# A nanobody against a Stramenopiles SUI1 domain-containing protein

The target, a SUI1 domain-containing protein from Stramenopiles: MAVNDIQNLVSYDAFADAEDVSTSSGDKVHVRVQQRNGRKCLTTVQGLASDLDLRRILKAFKQNFSCNGAIRKHKKMGFIIQLSGDQRLNIKRFVVEEEICVPSQIVMHGF

The starting nanobody, numbered sequentially along its chain: EVQLVESGGGLVQTGDSLRLSCAASGSDIAYYDLAWFRQAPGKQRELVARVETDGSTEYADFAKVRFTISRDTAKQTVYLQMSSLRPEDTAVYYCAVIKGYKIYWGQGTQVTVSS

Predicted starting complex, target first:
């Protein structure tokens, strides 16, 4: 469990402050949360490697986290997985346990 | 360790048909999802067609009518039948095996469609 699983990660986030010199920005996987309205959140995953099967990963996220989700394609950012709710910690645990990412690749944005 | 070798690419004209083949070795393809991807110059590699282990298929929008993925598990071969080819289909086509969450690629075969 990340030490920064408390609210108020938007303005102070130990996971978001590192531009780690040991990993290029092209290798980083960005996990962000966005408040939609009221109590609803949206979590996005950006930058998963191009040799990953995003459709199967999305299916696993939806099933294991009991959430909705979709894959969106962007010109500059490539493919982004969107999930309902705040799935930041679930995503980090899952992708590390399944060896989809190494921990140093993951940039958690606590917003 | 799976090895994939694509063949059947080449230069064709608009409207032509072309069949790509992919010889697989090192694993029994009956147990994995199989796919064809393509990559045009300056673009991201994109799905063309996918066949799952249960036989269900998925096609990109551009491929739904014109392309057909198939497999022959006895021959350990994956095929992509392409018809009504267009210049925008020009790309390197990659055969793929999907193991777990990771895609394993062949070396690719060039398809060039002239107007």
């Amino acid at each position: 469990m990340a030490v920064n699983d408390i609210q108020n990660l938007v303005s102070y986030d130990a996971f978001a402050d590192a531009e780690d010199v040991s990993t290029s920005s092209g290798d980083k996987v960005h996990v962000r949360v966005q408040q939609r309205n009221g109590r609803k959140c949206l979590t996005t995953v950006q930058g998963l490697a191009s040799d990953l099967d995003l459709r199967r990963i999305l299916k696993a996220f939806k099933q294991n986290f009991s959430c909705n989700g979709a894959i969106r394609k962007h010109k500059k950012m490539g493919f982004i997985i969107q999930l309902s709710g705040d799935q930041r910690l679930n995503i980090k645990r899952f992708v590390v346990e399944e060896e989809i990412c190494v921990p140093s690749q993951i940039v958690m944005h606590g917003f | 360790e799976v090895q994939l070798v694509e063949s059947g690419g080449g230069l064709v004209q608009t409207g032509d048909s072309l069949r790509l083949s992919c010889a697989a070795s090192g694993s029994d393809i009956a147990y994995y999802d199989l796919a064809w991807f393509r990559q045009a110059p300056g673009k991201q590699r994109e799905l063309v067609a996918r066949v799952e282990t249960d036989g269900s298929t998925e096609y990109a929008d551009f491929a739904k009518v014109r392309f057909t993925i198939s497999r022959d598990t006895a021959k350990q071969t994956v095929y992509l039948q392409m018809s009504s080819l267009r210049p925008e289909d020009t790309a390197v086509y990659y055969c793929a095996v999907i193991k777990g969450y990771k895609i394993y690629w062949g070396q690719g075969t060039q398809v060039t469609v002239s107007s």

All structures, and all verdicts on whether a change strengthened, weakened or maintained binding, came from computation rather than measurement.

## G100R/I103V

In the nanobody's CDR3, G100 made a backbone hydrogen bond to target R56, while I103 lay against target D51, L52 and D53, its backbone bonded to that of D51. Replacing both decreased predicted affinity sharply. The backbone bonds survived and R100 gained a salt bridge to target E98, but the shorter V103 no longer reached L52. Lost packing or lost glycine flexibility may have outweighed the new charge pair.

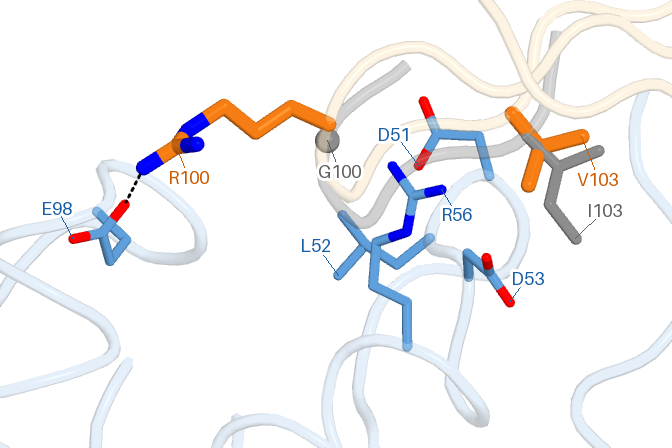
G100R/I103V near target D51, L52, D53, R56 and E98, with the old binder overlaid on the new pose, old side chains gray, new ones orange and target residues blue. In every panel, a dashed line is a polar contact in that particular model; only those that persist from model to model count as bonds in the text.

## D33G/I103P

This variant replaced D33 in CDR1, which formed a salt bridge with target R56, along with I103 and its contacts to target D51–D53. Predicted affinity fell steeply, and the complex could not be modelled reliably. Glycine has no charge to offer R56 and proline has no amide hydrogen to donate, so either could have undermined the interface.

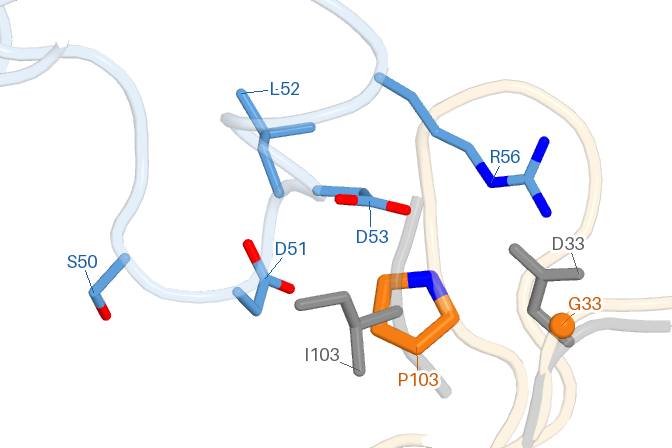
D33G/I103P beside target S50–D53 and R56.

## D33G/G100I

Both D33 and G100 engaged target R56, through a salt bridge and a backbone hydrogen bond respectively. A large decrease in predicted affinity followed their replacement. No trustworthy arrangement emerged, but removing the carboxylate while stiffening CDR3 with a branched residue plausibly disturbed the hold on R56 from both loops.

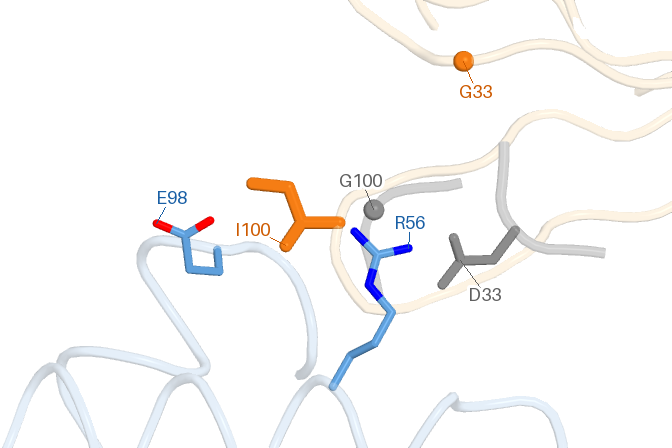
G100I/D33G with target R56 and E98.

## R50K/G100V

R50 in CDR2 paired with target D53, close to the like charge of target R56, the residue that G100 bonded. With lysine and valine in their places, predicted affinity decreased greatly, and the docking was uncertain. Lysine keeps the charge but not arginine's reach or broad bonding group, and valine restricts the backbone; either might have been responsible.

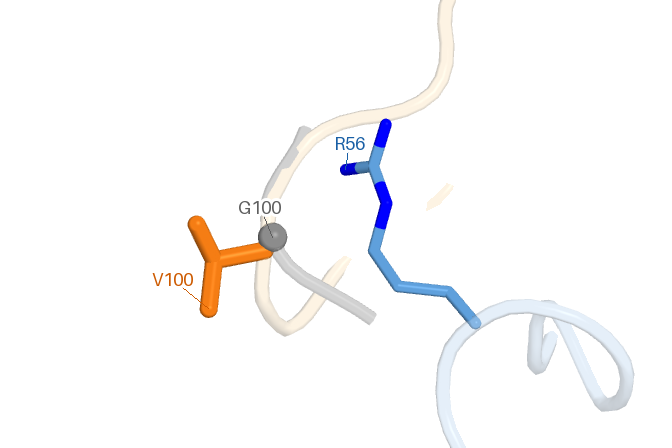
G100V near target R56, with the variant overlaid on the earlier pose.

## R50E/Y101D

Here the change at R50, the partner of target D53, accompanied one at Y101 in CDR3. The tyrosine nestled among target R56, I57, A60, F94, E98 and I100, and bonded backbone to backbone with D53. Predicted affinity dropped heavily, leaving no dependable model. E50 would probably repel D53, while D101 would bring a small charged group into a largely hydrophobic pocket beside target E98.

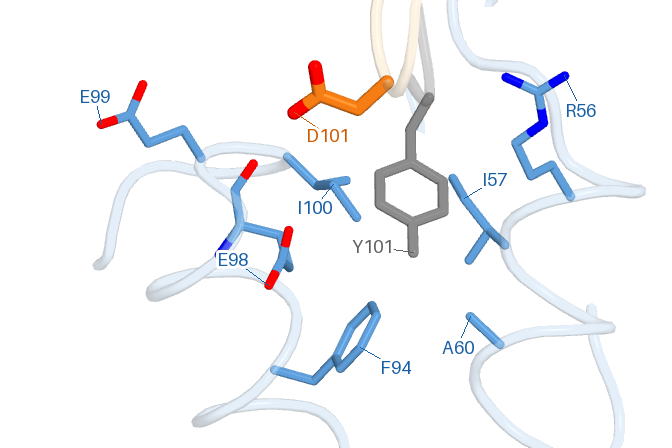
Y101D overlaid on the earlier pose, among target R56, I57, A60, F94 and E98–I100.

## Y101W/K102R

Y101 occupied that pocket between target helices, and its neighbor K102 formed a salt bridge with target D51. Predicted affinity increased with this pair, and the variant became the working design. W101 kept the tyrosine's contacts and added a hydrogen bond to target E98; R102 kept the salt bridge and also rested against target L52. Both apparently extended an existing interaction, though their contributions could not be separated.

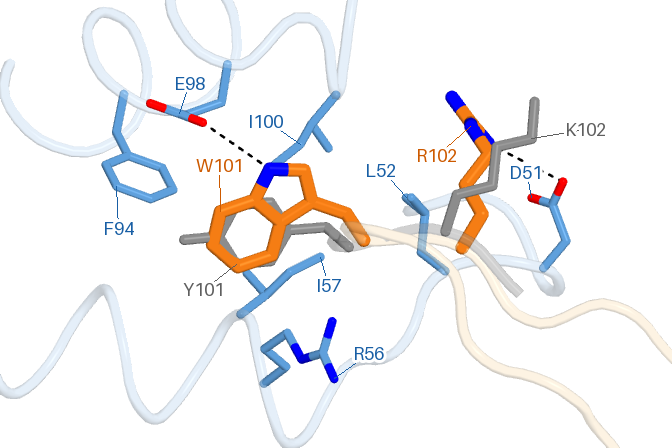
Y101W/K102R with target D51, L52, R56, I57, F94, E98 and I100.

## S56T/I103F

The nanobody's S56, in CDR2, had no persistent partner, whereas I103 lay along target D51–D53. The replacements brought another increase in predicted affinity, and both joined the working design.

T56 remained uninvolved. F103 kept the backbone bond to D51 and leaned on target L52 and D53. Nearby, nanobody I98 gained contact with target R56, and R102 settled against D51 and bonded to the backbone of target I100, while framework Q44 left target F79. The ring may have seated CDR3 better, although an indirect effect of T56 remained possible.

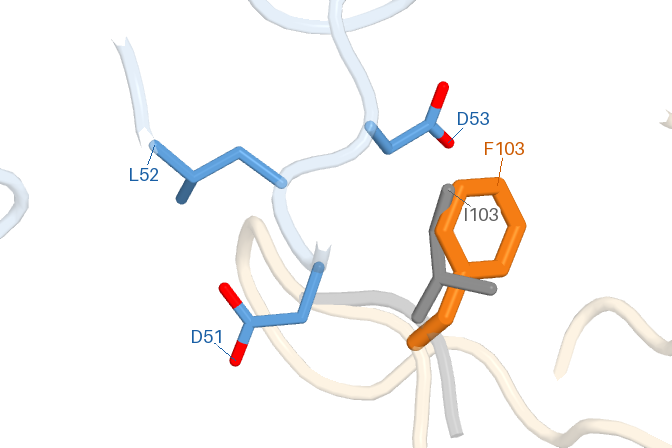
I103F against target D51, L52 and D53.

## W101I/R102E

W101 filled the pocket and bonded to target E98, while R102 engaged target D51, L52 and the backbone of target I100. Predicted affinity was far lower after their replacement, and the nanobody could not be placed with confidence. Isoleucine would probably underfill the pocket, and glutamate would face D51 with the same charge.

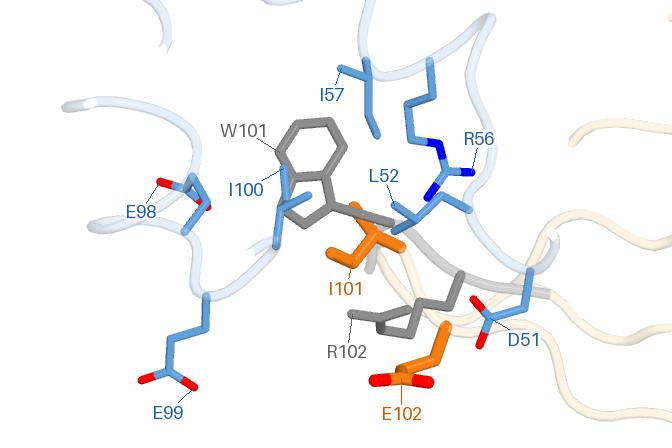
W101I/R102E overlaid on the earlier pose, near target D51, L52, R56, I57 and E98–I100.

## E52W/F103K

In the working design, E52 of CDR2 made a salt bridge with target R55, and F103 covered target L52 and D53. This variant decreased predicted affinity. W52 traded the salt bridge for contact with target R56 and K59, and K103 kept its backbone bond but lost L52. Nanobody I98 also left R56, and R102 lost its bond to target I100, suggesting a looser CDR3.

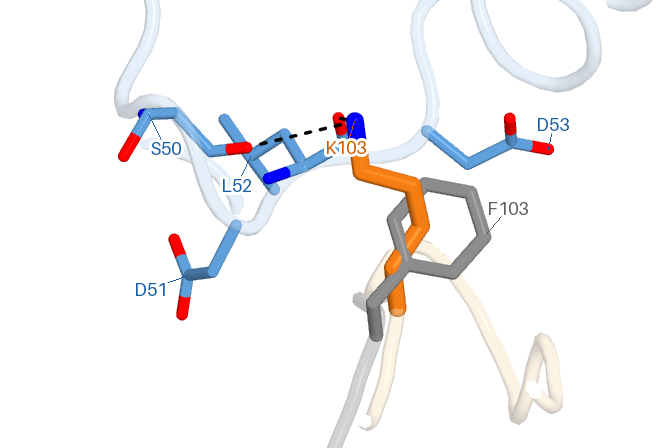
F103K beside target S50–D53.

## E52R/R102K

The nanobody's E52 and R102 were paired with opposite charges, target R55 and D51 respectively. Reversing the first charge and returning the second residue to lysine caused a large decrease in predicted affinity. R52 found no lasting partner, perhaps because R55 repelled it. K102 still touched target D51 and L52, but made neither the salt bridge nor the bond to target I100.

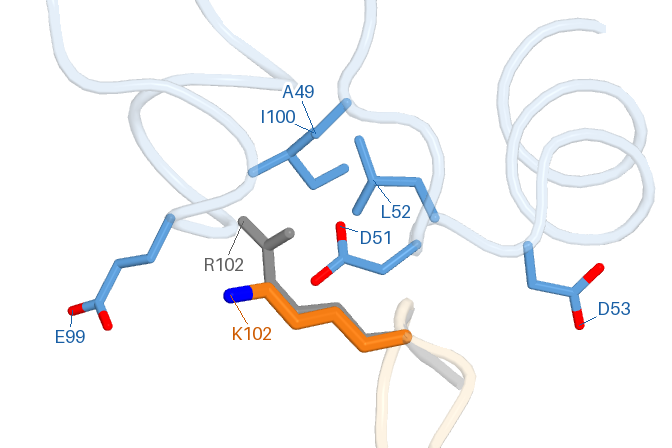
R102K with target A49, D51–D53, E99 and I100.

## I98P/G100N

The nanobody's I98, in CDR3, rested on target D53 and R56, and G100 bonded to R56 through its backbone. Predicted affinity decreased markedly. P98 retained only D53, N100 merely grazed R56, and nanobody D33 lost its salt bridge to that arginine. An altered loop shape had probably disrupted the whole cluster around R56.

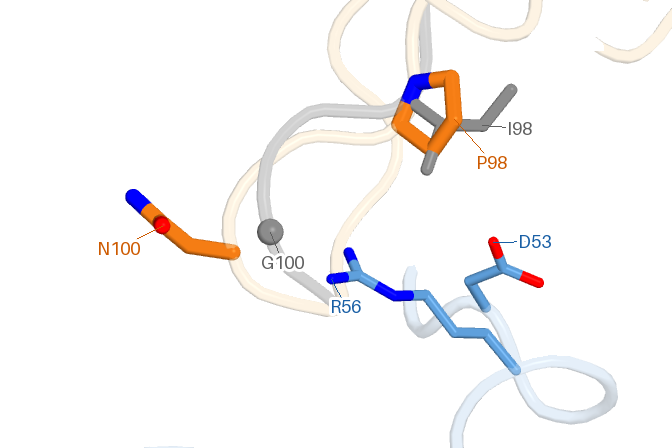
I98P/G100N near target D53 and R56.

## W101L/F103I

This variant exchanged the rings of W101, in the pocket, and F103, over target L52 and D53, for aliphatic side chains. The result was a steep decrease in predicted affinity. L101 lost target A60 and I100 and the hydrogen bond to target E98. I103 resumed its original contacts, while R102 lost its bond to target I100. Hydrophobicity alone seemed insufficient without the size of the rings.

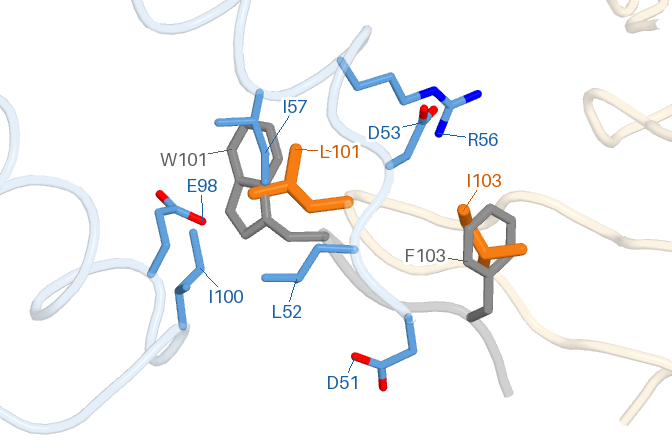
W101L/F103I with target D51–D53, R56, I57, E98 and I100.

## E52R/R102E

Charges were reversed at both E52, the partner of target R55, and R102, the partner of target D51. Predicted affinity fell a long way, and no credible complex was obtained. Each replacement would put like charges face to face, the simplest explanation for the loss.

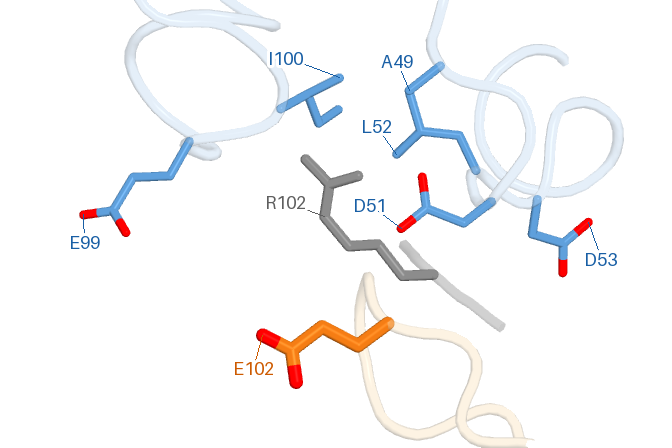
R102E overlaid on the earlier pose, near target A49, D51–D53, E99 and I100.

## E52D/K99I

The nanobody's E52 paired with target R55, while its K99, in CDR3, had no consistent contact. Predicted affinity increased, making this variant the working design. D52 preserved the salt bridge and I99 still had no regular partner, so the contacts did not explain the gain. A shorter, less mobile acid or a steadier CDR3 might have helped.

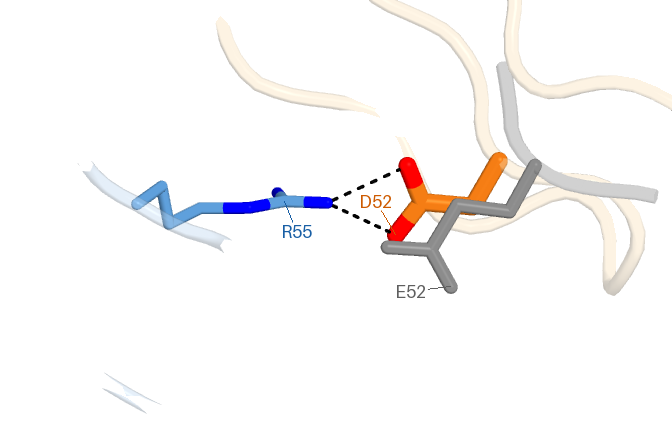
E52D with target R55.

## R50W/G100V

R50 now lay against target R55 as well as pairing with target D53, and G100 still bonded to target R56. Their replacement decreased predicted affinity substantially. V100 kept the backbone bond, but W50 only brushed D53, R55 and R56. Nanobody D52 lost R55, I98 lost R56 and framework W105 left target D51, although nanobody Q44 gained a hydrogen bond to target K73. The added bulk may have displaced the nanobody.

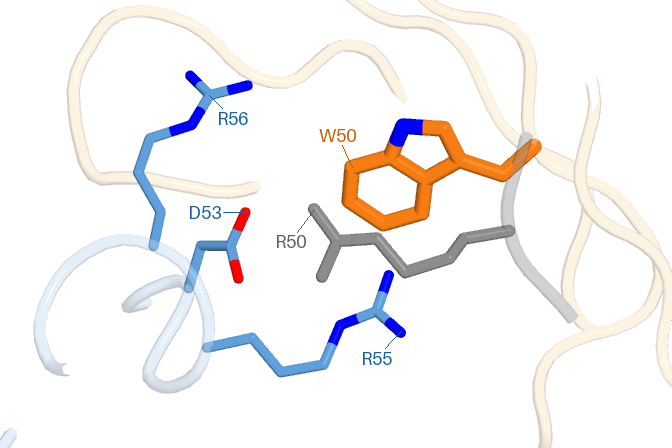
R50W near target D53, R55 and R56.

## W101F/R102T

W101 supplied pocket packing and a hydrogen bond to target E98; R102 held target D51, L52 and I100. With phenylalanine and threonine there, predicted affinity decreased sharply. F101 touched the same pocket residues but could not bond to E98, and T102 only rested against D51. F103 gained contact with D51 as W105 lost it. The missing polar interactions probably accounted for much of the decrease.

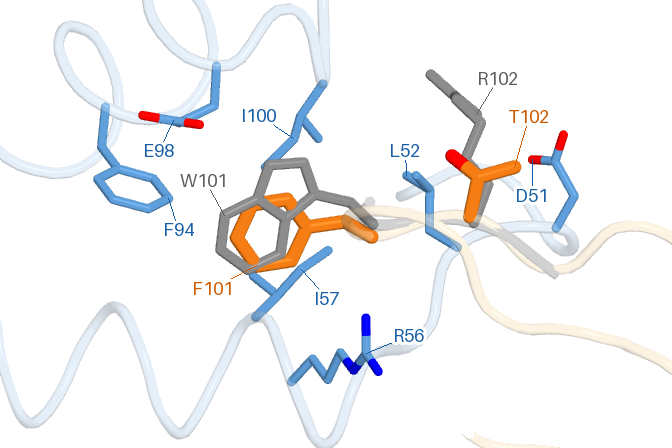
W101F/R102T with target D51, L52, R56, I57, F94, E98 and I100.

## R102F/F103Y

R102 formed its salt bridge with target D51, and F103 lay over target L52 and D53. A large decrease in predicted affinity accompanied the replacements. Y103 added contact with D51 and a hydrogen bond to D53, but F102, though still against D51 and L52, lost the salt bridge and the bond to target I100. The pairing of nanobody D52 with target R55 also vanished. The new hydroxyl apparently could not compensate.

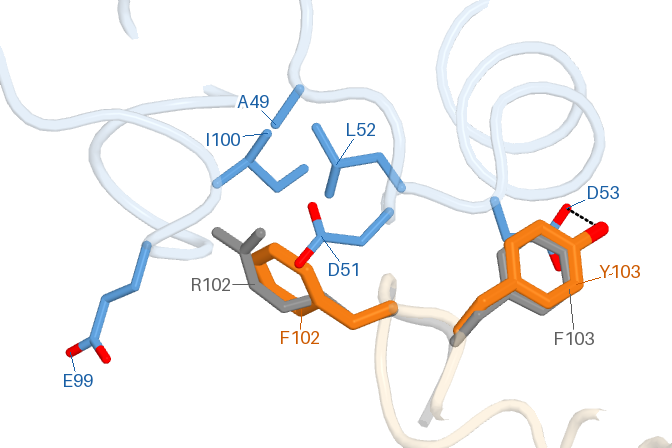
R102F/F103Y with target A49, D51–D53, E99 and I100.

## What the predictions favor

The best design carried E52D/S56T/K99I/Y101W/K102R/I103F, with a confidently modelled interface and a large increase in predicted affinity over the start.

Its sequence: EVQLVESGGGLVQTGDSLRLSCAASGSDIAYYDLAWFRQAPGKQRELVARVDTDGTTEYADFAKVRFTISRDTAKQTVYLQMSSLRPEDTAVYYCAVIIGWRFYWGQGTQVTVSS

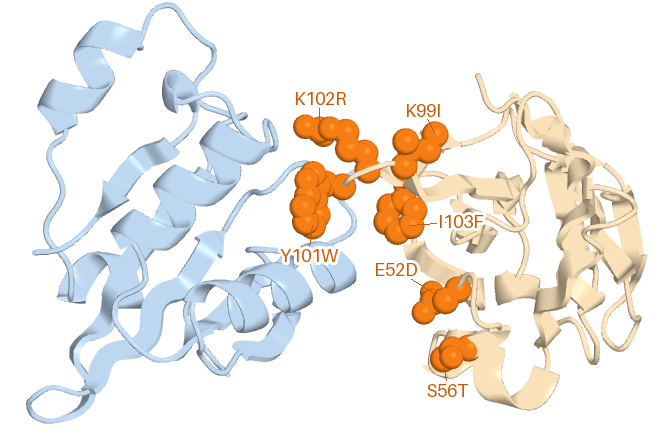
The final complex, with the target pale blue, the nanobody pale orange and side chains that differ from the start as orange spheres.

The predictions favored a CDR3 whose backbone bonded to target D51 and D53 and presented three large side chains. At nanobody position 101, tryptophan filled the pocket lined by target R56, I57, A60, F94, E98 and I100 while bonding to E98. At 102, arginine paired with D51 and reached the backbone of target I100. At 103, phenylalanine covered target L52 and D53. Nanobody I98 and W105 added flanking contacts, whereas T56 and I99 had no evident interface role.

Around this core, the models favored complementary charges: nanobody D33 for target R56, R50 for target D53, and D52 and E58 for target R55. Charge reversals, smaller side chains at 101, loss of the positive charge at 102 and prolines in CDR3 all accompanied lower predicted affinity, as did every replacement of G100. Because replacements always came in pairs, these preferences remained inferences, but together they argued for keeping the glycine and the salt bridges while fitting large aromatic rings to the target's hydrophobic surface.